# Fitting a nanobody to immunity protein 74

The chosen site on immunity protein 74, from a polymorphic toxin system of Pseudomonadota, posed a mixed chemical problem. A binder had to satisfy the backbone of an exposed strand, cover greasy side chains and accommodate nearby charges, all at once. Every structure and outcome described here was computed, and none was measured.

The target sequence was: MTYTVLMVSRGEIVLSDGKRTVRAPGEALSSGVDNGPAFVVYVDSMKYVEPQGDGETIDNATREAVISAITDYFLSRRTTVDFES

The starting nanobody was: QVQLQESGGGLVQAGGSLRLSCAASERFFDNNAFGWFRQGPGKEREFAAAIIWSDGKTYYADSVKGRFTISRDNDKNTVYLQMNSLKPDDTAVYYCAANLFDVLDPDFLKRAMAYWGQGTQVTVSS

In silico complex, binder last:
């Protein structure tokens, strides 16, 4: 499964693999993009959301795919992201 | 903290033109989205136009396509909304908004906006 980032806001990232949608809560960091990570994701709070989900926690395979997609998104924008448990 | 300041609103007759400006207090680069939203009397705030800073890609609500043009000036960190062929239904408070990151699906434009201006009134008379 391959997730694509659809949106990054101040407090969340939304991703989809074309079948399911995941909401990854987090925080945009106020430091500049080139001064350190631009965002921190709270990995234990990631959930499947509508239309196919109802707020249930994602499984480990999806967690790995989502982390990879988020990491690649920020790397392609020449910055980094932190993940917190 | 980013501050957004709109200017250029006012009273204009139907068929006329106005140009709105939105100046941002901080430099935005590469992964920013800017937009104009409007709220007419008795209506919810609605999307009008947006521009992605990095590639200049633009989006318009159907109600304004062909009449409104969003543009930017990278050196001045300013976004413009050129409004032509104005109609009474365009009467609204116009808000500039910005996100620090990409919006890759335009359905998320309003939800993603992190910073909002105070608004500028546009009134189009018959």
């Amino acid at each position: 499964m391959t997730y694509t980032v659809l949106m990054v806001s101040r407090g969340e990232i939304v991703l989809s693999d074309g079948k399911r949608t995941v909401r990854a809560p987090g925080e945009a960091l106020s430091s500049g993009v080139d001064n350190g990570p631009a965002f921190v994701v709270y990995v234990d709070s990631m959930k499947y959301v509508e239309p196919q989900g109802d707020g249930e926690t994602i499984d480990n395979a999806t967690r790995e795919a989502v982390i990879s997609a988020i990491t690649d998104y920020f790397l392609s924008r020449r910055t980094t992201v932190d993940f917190e448990s | 903290q980013v501050q957004l300041q709109e200017s250029g609103g006012g009273l204009v007759q139907a068929g006329g033109s106005l140009r709105l400006s939105c100046a941002a207090s901080e430099r935005f680069f590469d992964n920013n989205a800017f937009g104009w939203f409007r709220q007419g009397p008795g209506k919810e705030r609605e999307f009008a136009a947006a521009i992605i800073w990095s590639d200049g890609k633009t989006y318009y609500a159907d109600s304004v396509k062909g009449r409104f043009t969003i543009s930017r000036d990278n050196d001045k960190n300013t976004v413009y909304l050129q409004m032509n062929s104005l109609k009474p239904d365009d009467t609204a408070v116009y808000y500039c908004a910005a996100n620090l990151f990409d919006v890759l699906d335009p359905d998320f434009l309003k939800r993603a906006m992190a910073y909002w201006g105070q608004g500028t009134q546009v009134t189009v008379s018959s």

Residues are numbered sequentially along each chain, without an antibody numbering scheme. The nanobody's CDR3 loop lay along the target's strand around Leu6, Met7 and Val8 and reached Tyr73 and Arg77 on a helix, while Asn31 of CDR1 also touched that arginine. This design was the first lead, and each round edited the current lead and was compared with it.

## Round 1: D102F

The D102F variant's predicted grip on the target was far looser than before. The binder's Asp102, in CDR3, had hydrogen-bonded to the target's Tyr73 and formed a salt bridge with Arg77. Phenylalanine's side chain can do neither, which probably explains why no reliable complex emerged. The edit was dropped.

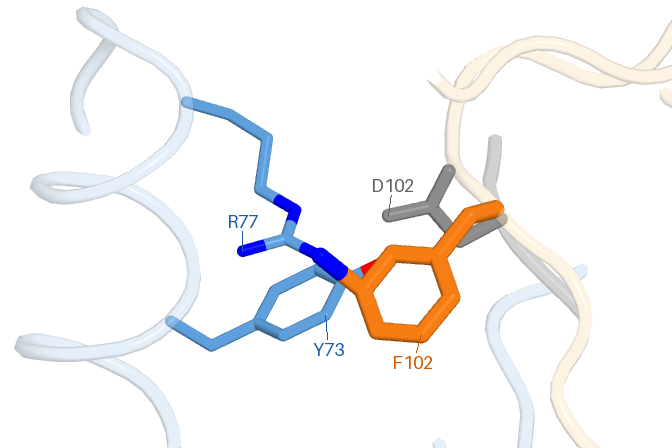
D102F beside the target's Tyr73 and Arg77, with the old side chain in gray, the new one in orange and target residues in blue. Here and below, any dashes link polar atoms that lie close in one sampled model; the text goes by what most predictions agree on, which may be fewer bonds.

## Round 2: Y115W

Where Y115W was made, the binder's computed affinity slipped. Tyr115, at the end of CDR3, had only grazed the target's Arg10, and with tryptophan the binding position became uncertain. The larger ring may have fitted poorly, though so faint a contact explains little. Tyrosine stayed.

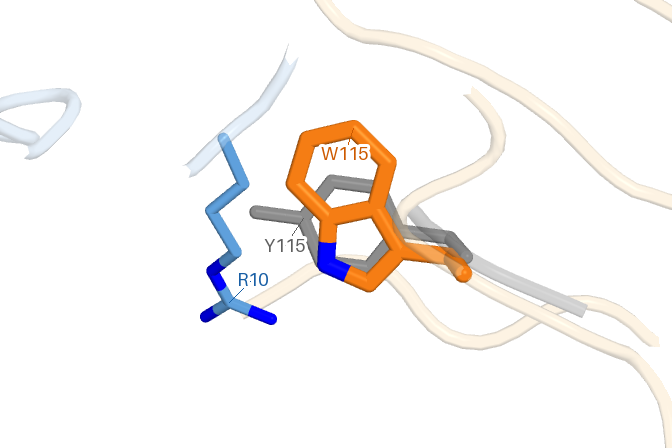
Y115W near the target's Arg10.

## Round 3: Y115N

Predicted affinity after Y115N was greatly reduced. Asparagine removed the aromatic ring near the target's Arg10, and the nanobody could not be placed reliably. With both a larger and a smaller residue faring worse, tyrosine's particular shape may have helped to support the loop, and it was kept.

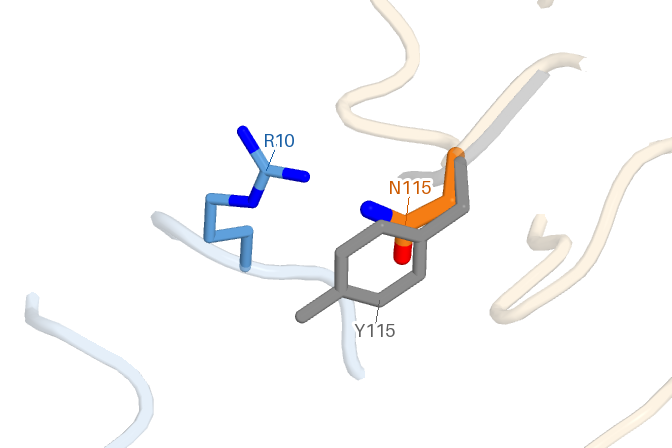
Y115N, overlaid on the earlier pose, near the target's Arg10.

## Round 4: V103M

Incorporating V103M was predicted to reduce affinity. The binder's Val103 had merely brushed the target's Leu6, and the methionine variant gave no dependable pose. Valine's branched side chain favors an extended backbone, so it may have braced this stretch of CDR3. The lead was unchanged.

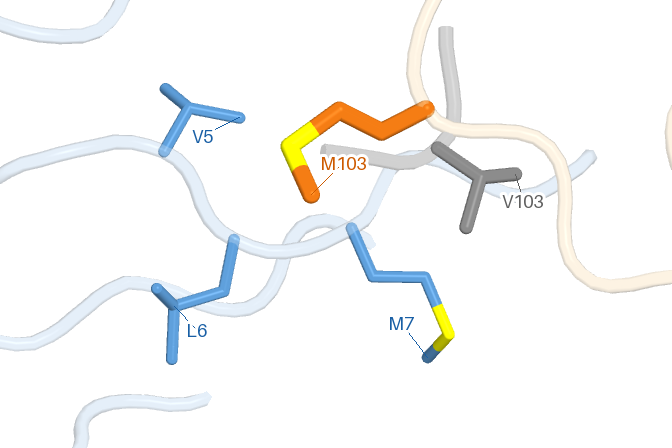
V103M beside the target's Val5, Leu6 and Met7.

## Round 5: F108I

Under F108I, modelled affinity went down sharply. Phe108 of CDR3 had covered the target's Leu6, Met7 and Val14, whereas isoleucine left the docking unresolved. Both residues are hydrophobic, so this patch probably needed the reach and flat face of a ring. The edit was discarded.

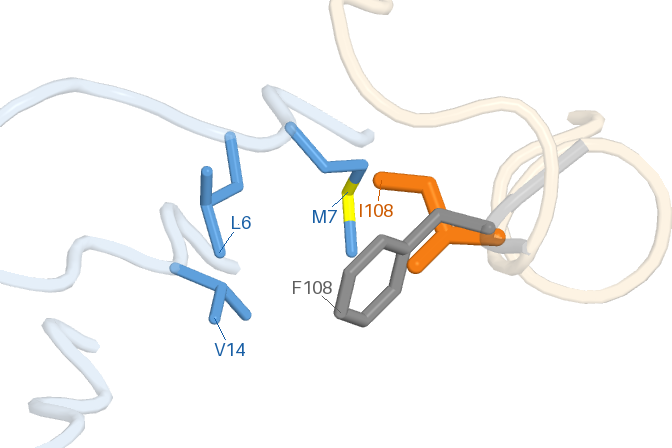
F108I, overlaid on the earlier pose, with the target's Leu6, Met7 and Val14.

## Round 6: L104W

The L104W variant's grip was predicted to be much looser. The binder's Leu104 had rested against the target's Leu6, with their backbones hydrogen-bonded. No convincing complex formed with tryptophan, whose bulk may have kept the backbones apart. Leucine remained.

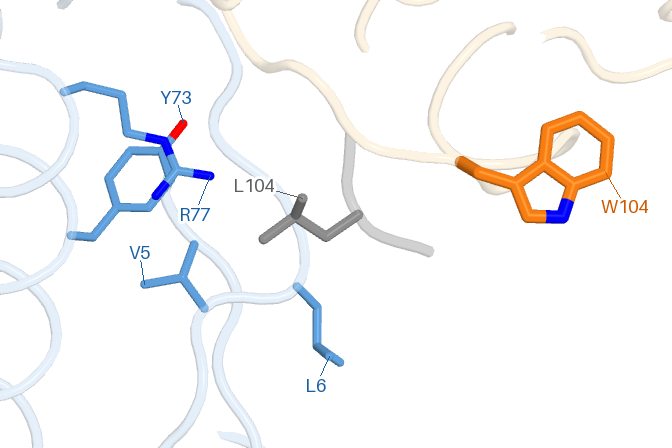
L104W, overlaid on the earlier pose, among the target's Val5, Leu6, Tyr73 and Arg77.

## Round 7: A112G

Where A112G was made, predicted affinity fell steeply. The methyl group of the binder's Ala112 had nestled against the target's Met7. Glycine removes that group and makes the backbone more flexible, and either effect could account for the poorly defined pose. Alanine was retained.

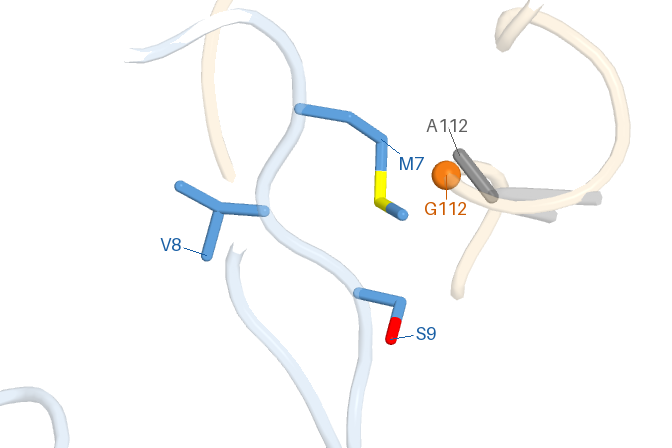
A112G next to the target's Met7, Val8 and Ser9.

## Round 8: A114D

Computed affinity after A114D was greatly improved. Ala114 of CDR3 had hardly reached the target's Arg10, but aspartate pressed against Ser9 and Arg10 and hydrogen-bonded to the arginine's backbone. A short carboxylate suits an exposed backbone NH, and this new anchor plausibly drove the gain.

Elsewhere, the binder's Phe101 traded the target's Phe39 and Phe74 for Ser9 and Arg10, and the binder's Leu104 gained contact with Val5. This variant became the current lead.

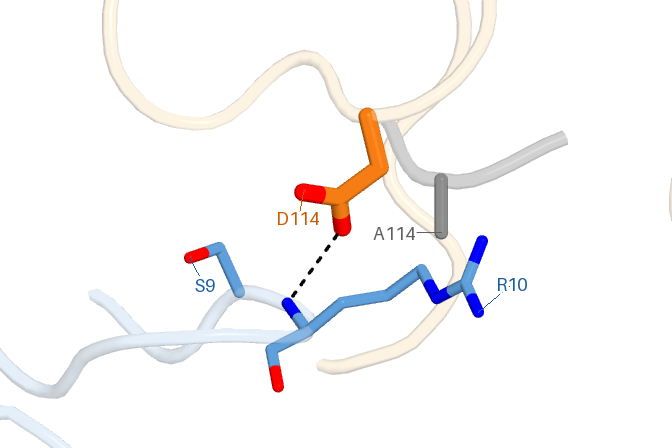
A114D beside the target's Ser9 and Arg10.

## Round 9: N99T + D105G + D114E

Incorporating N99T + D105G + D114E was predicted to reduce affinity severely. In the lead, Asn99 and Asp114 had hydrogen-bonded to the target's backbone at Val8 and Arg10, and Asp105 had paired its own backbone with Leu6. Threonine shortens the reach, glutamate lengthens it and glycine loosens the chain. No trustworthy pose emerged to separate these effects, and the set was dropped.

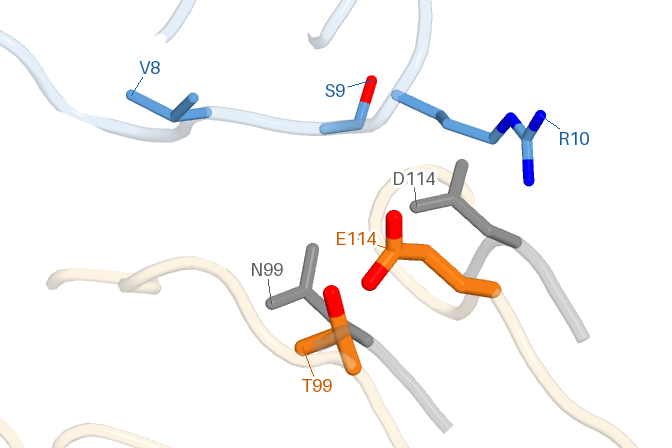
D114E and N99T with the target's Val8, Ser9 and Arg10.

## Round 10: S54G + F101L + F108Y

Under S54G + F101L + F108Y, predicted affinity went up. Position 54, in CDR2, made no lasting target contact before or after. Leu101 kept phenylalanine's contacts with the target's Val8, Ser9 and Arg10 but gave up Ala28, while Tyr108 covered Leu6, Met7 and Val14 as before.

The binder's Asp102 now also leaned on Val8, perhaps because its smaller neighbor let the loop settle. This round could not apportion the credit, and all three edits entered the current lead.

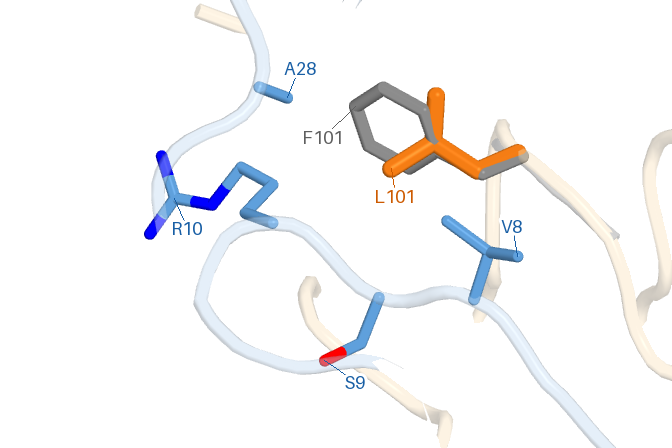
F101L with the target's Val8, Ser9, Arg10 and Ala28.

## Round 11: L104F + R111H + Y115F

The modelled grip of the L104F + R111H + Y115F variant was far looser. Leu104 had fitted against the target's Val5 and Leu6, Arg111 had lain on Met7 and formed a salt bridge with Glu12, and Tyr115 had by now settled against Arg10. Added bulk, a short and mostly neutral histidine, or the missing hydroxyl could each have left the pose in doubt. None was kept.

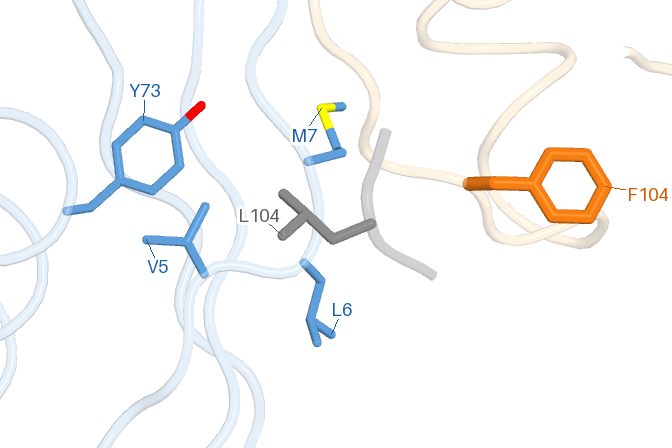
L104F, overlaid on the earlier pose, among the target's Val5, Leu6, Met7 and Tyr73.

## Round 12: N99L + L101D + R111H

Where N99L + L101D + R111H was made, expected affinity dropped heavily, and no clear binding mode remained. Leucine's side chain cannot reproduce Asn99's hydrogen bond to the target's Val8, aspartate put a charge where Leu101 had covered that valine, and histidine is a poor partner for the target's Glu12. Any of these might have been responsible, and the lead stood.

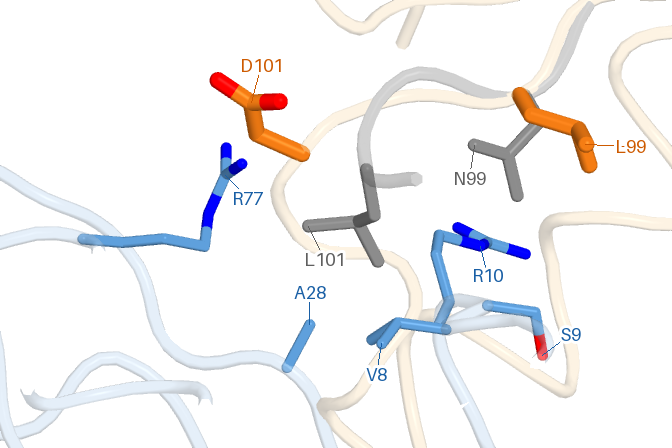
L101D and N99L, overlaid on the earlier pose, near the target's Val8, Ser9 and Arg10.

## Round 13: N31H + L101R + D102S

Predicted affinity after N31H + L101R + D102S was much reduced, with no credible placement on the target. The binder's Asn31 and Asp102 had held the target's Arg77 through a hydrogen bond and a salt bridge, and both were replaced. Arginine at 101 also brought a positive charge toward the target's Arg10. The combination probably suited this basic surface poorly, and it was set aside.

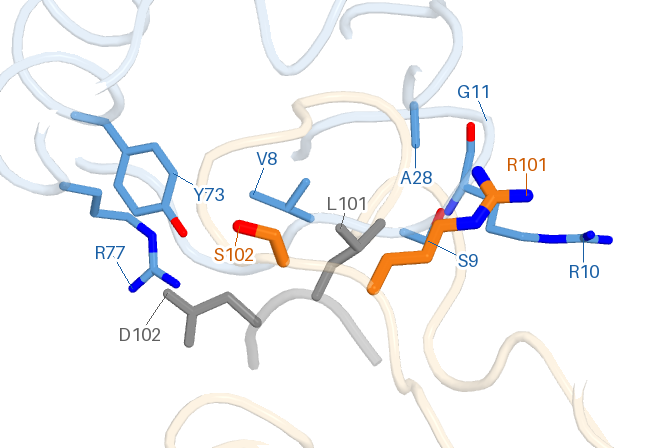
L101R and D102S, overlaid on the earlier pose, near the target's Val8, Arg10, Tyr73 and Arg77.

## Round 14: L101I

Incorporating L101I was not predicted to alter affinity appreciably. Isoleucine touched the target's Val8, Ser9 and Arg10 just as leucine had, although the binder's Asp102 no longer nestled against Val8. The position apparently tolerated either branching pattern in a hydrophobic residue of this size. Leucine stayed in the lead.

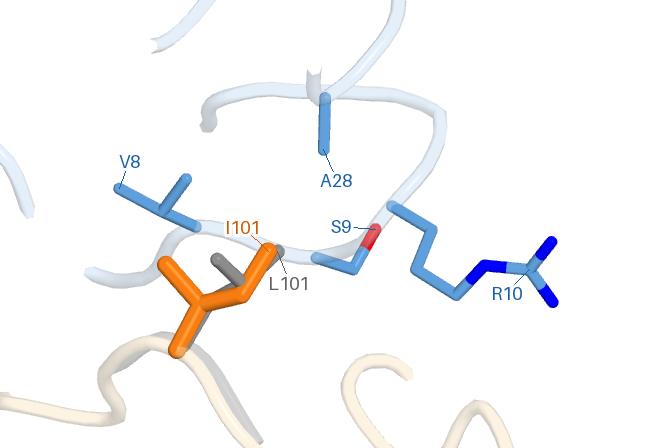
L101I with the target's Val8, Ser9, Arg10 and Ala28.

## Round 15: A33V

Under A33V, computed affinity held roughly steady. Neither alanine nor valine at this CDR1 position made persistent contact with the target, so the extra bulk presumably had little bearing on the interface. The edit was not carried forward.

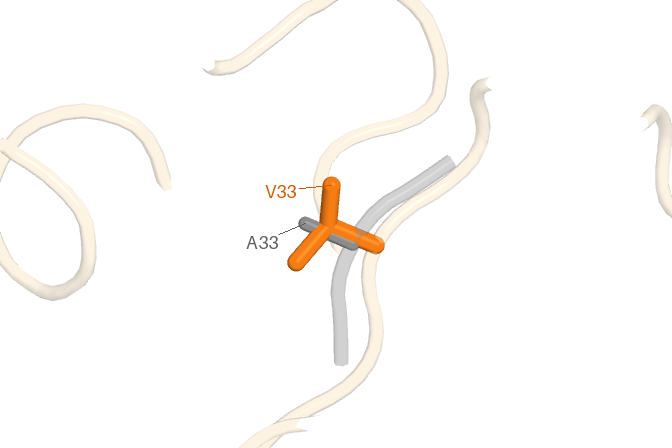
A33V, with no target residue close enough to be drawn.

## Round 16: Y108F

The Y108F variant's predicted grip was far looser than the current lead's. Tyr108 had covered the target's Leu6, Met7 and Val14, and removing only its hydroxyl left the pose unsettled. The contacts did not explain this, since phenylalanine had covered the same patch in earlier leads. Tyrosine evidently mattered alongside Gly54 and Leu101, and it was kept.

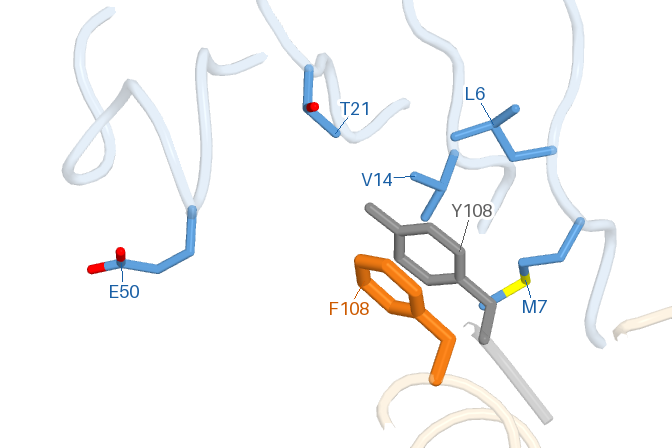
Y108F, overlaid on the earlier pose, with the target's Leu6, Met7, Val14, Thr21 and Glu50.

## Round 17: D102G + R111K + Y115K

Where D102G + R111K + Y115K was made, modelled affinity fell a long way. Gly102 preserved aspartate's backbone hydrogen bond with the target's Val8 but lost the links to Tyr73 and Arg77. Lys111 kept the salt bridge to Glu12 and escaped arginine's closeness to the like-charged Arg23, yet left Met7. Lys115 no longer held Arg10.

The binder's Asp114 also lost touch with Ser9, while Leu101 gained a backbone hydrogen bond to Tyr73. The combined losses seemingly outweighed the gains, and the lead was retained.

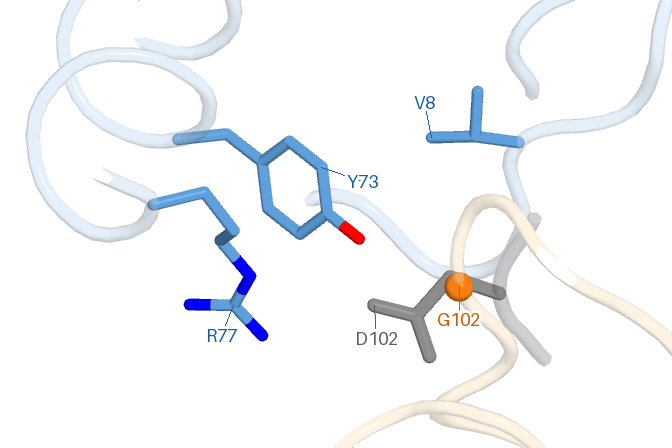
D102G with the target's Val8, Tyr73 and Arg77.

## Round 18: D105S + D114I + Y115R

Expected affinity after D105S + D114I + Y115R was sharply reduced, and the complex could not be modelled with confidence. Serine might have preserved Asp105's backbone pairing with the target's Leu6. Isoleucine, however, could not supply Asp114's hydrogen bond to Arg10, and arginine put a like charge where Tyr115 had met that residue. Their separate effects were unknown, and none was adopted.

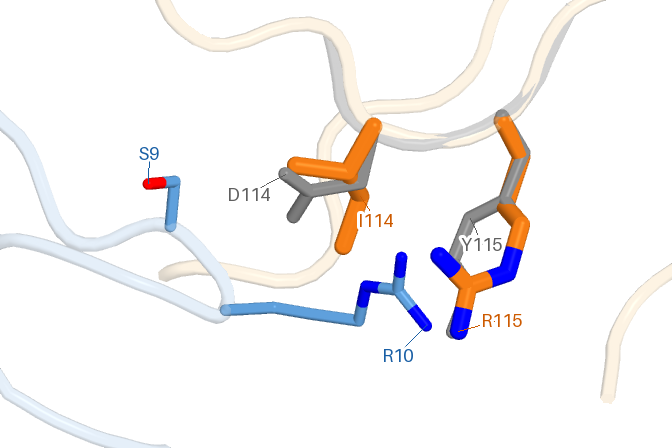
D114I and Y115R, overlaid on the earlier pose, beside the target's Ser9 and Arg10.

## What this target wants from a binder

The best design came from round 10 and carried S54G + F101L + F108Y + A114D. Its interface was modelled with confidence, and it was predicted to bind far better than the starting nanobody.

Its sequence was: QVQLQESGGGLVQAGGSLRLSCAASERFFDNNAFGWFRQGPGKEREFAAAIIWGDGKTYYADSVKGRFTISRDNDKNTVYLQMNSLKPDDTAVYYCAANLLDVLDPDYLKRAMDYWGQGTQVTVSS

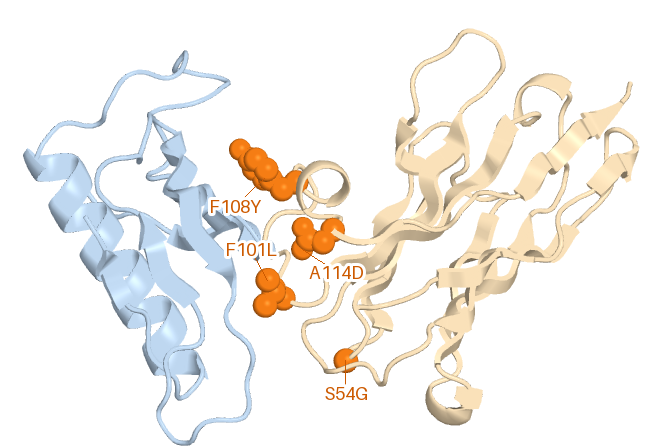
The final complex, with the target in pale blue, the binder in pale orange and side chains that differ from the start as orange spheres.

The predictions favored a CDR3 that followed the target's strand, with binder positions 102, 104 and 105 bonding backbone to backbone with Val8 and Leu6. Around these, they favored closely fitted side chains: leucine or isoleucine at 101, valine at 103, leucine at 104, tyrosine at 108 over the Leu6, Met7 and Val14 patch, alanine at 112 against Met7, and tyrosine at 115 beside Arg10.

The clearest polar preferences were aspartate at 102, for the target's Tyr73 and Arg77, and aspartate at 114, for the backbone of Arg10. The binder's Asn31, Asn99 and Arg111 engaged Arg77, the Val8 backbone and Glu12 respectively, but were only changed in combinations, so their individual worth remained uncertain.

The predictions argued against a bulky ring at 102 or 104, losing the ring at 108, glycine at 112 and replacing Tyr115. More tentatively, they disfavored charge at 101 and positive side chains facing the target's Arg10.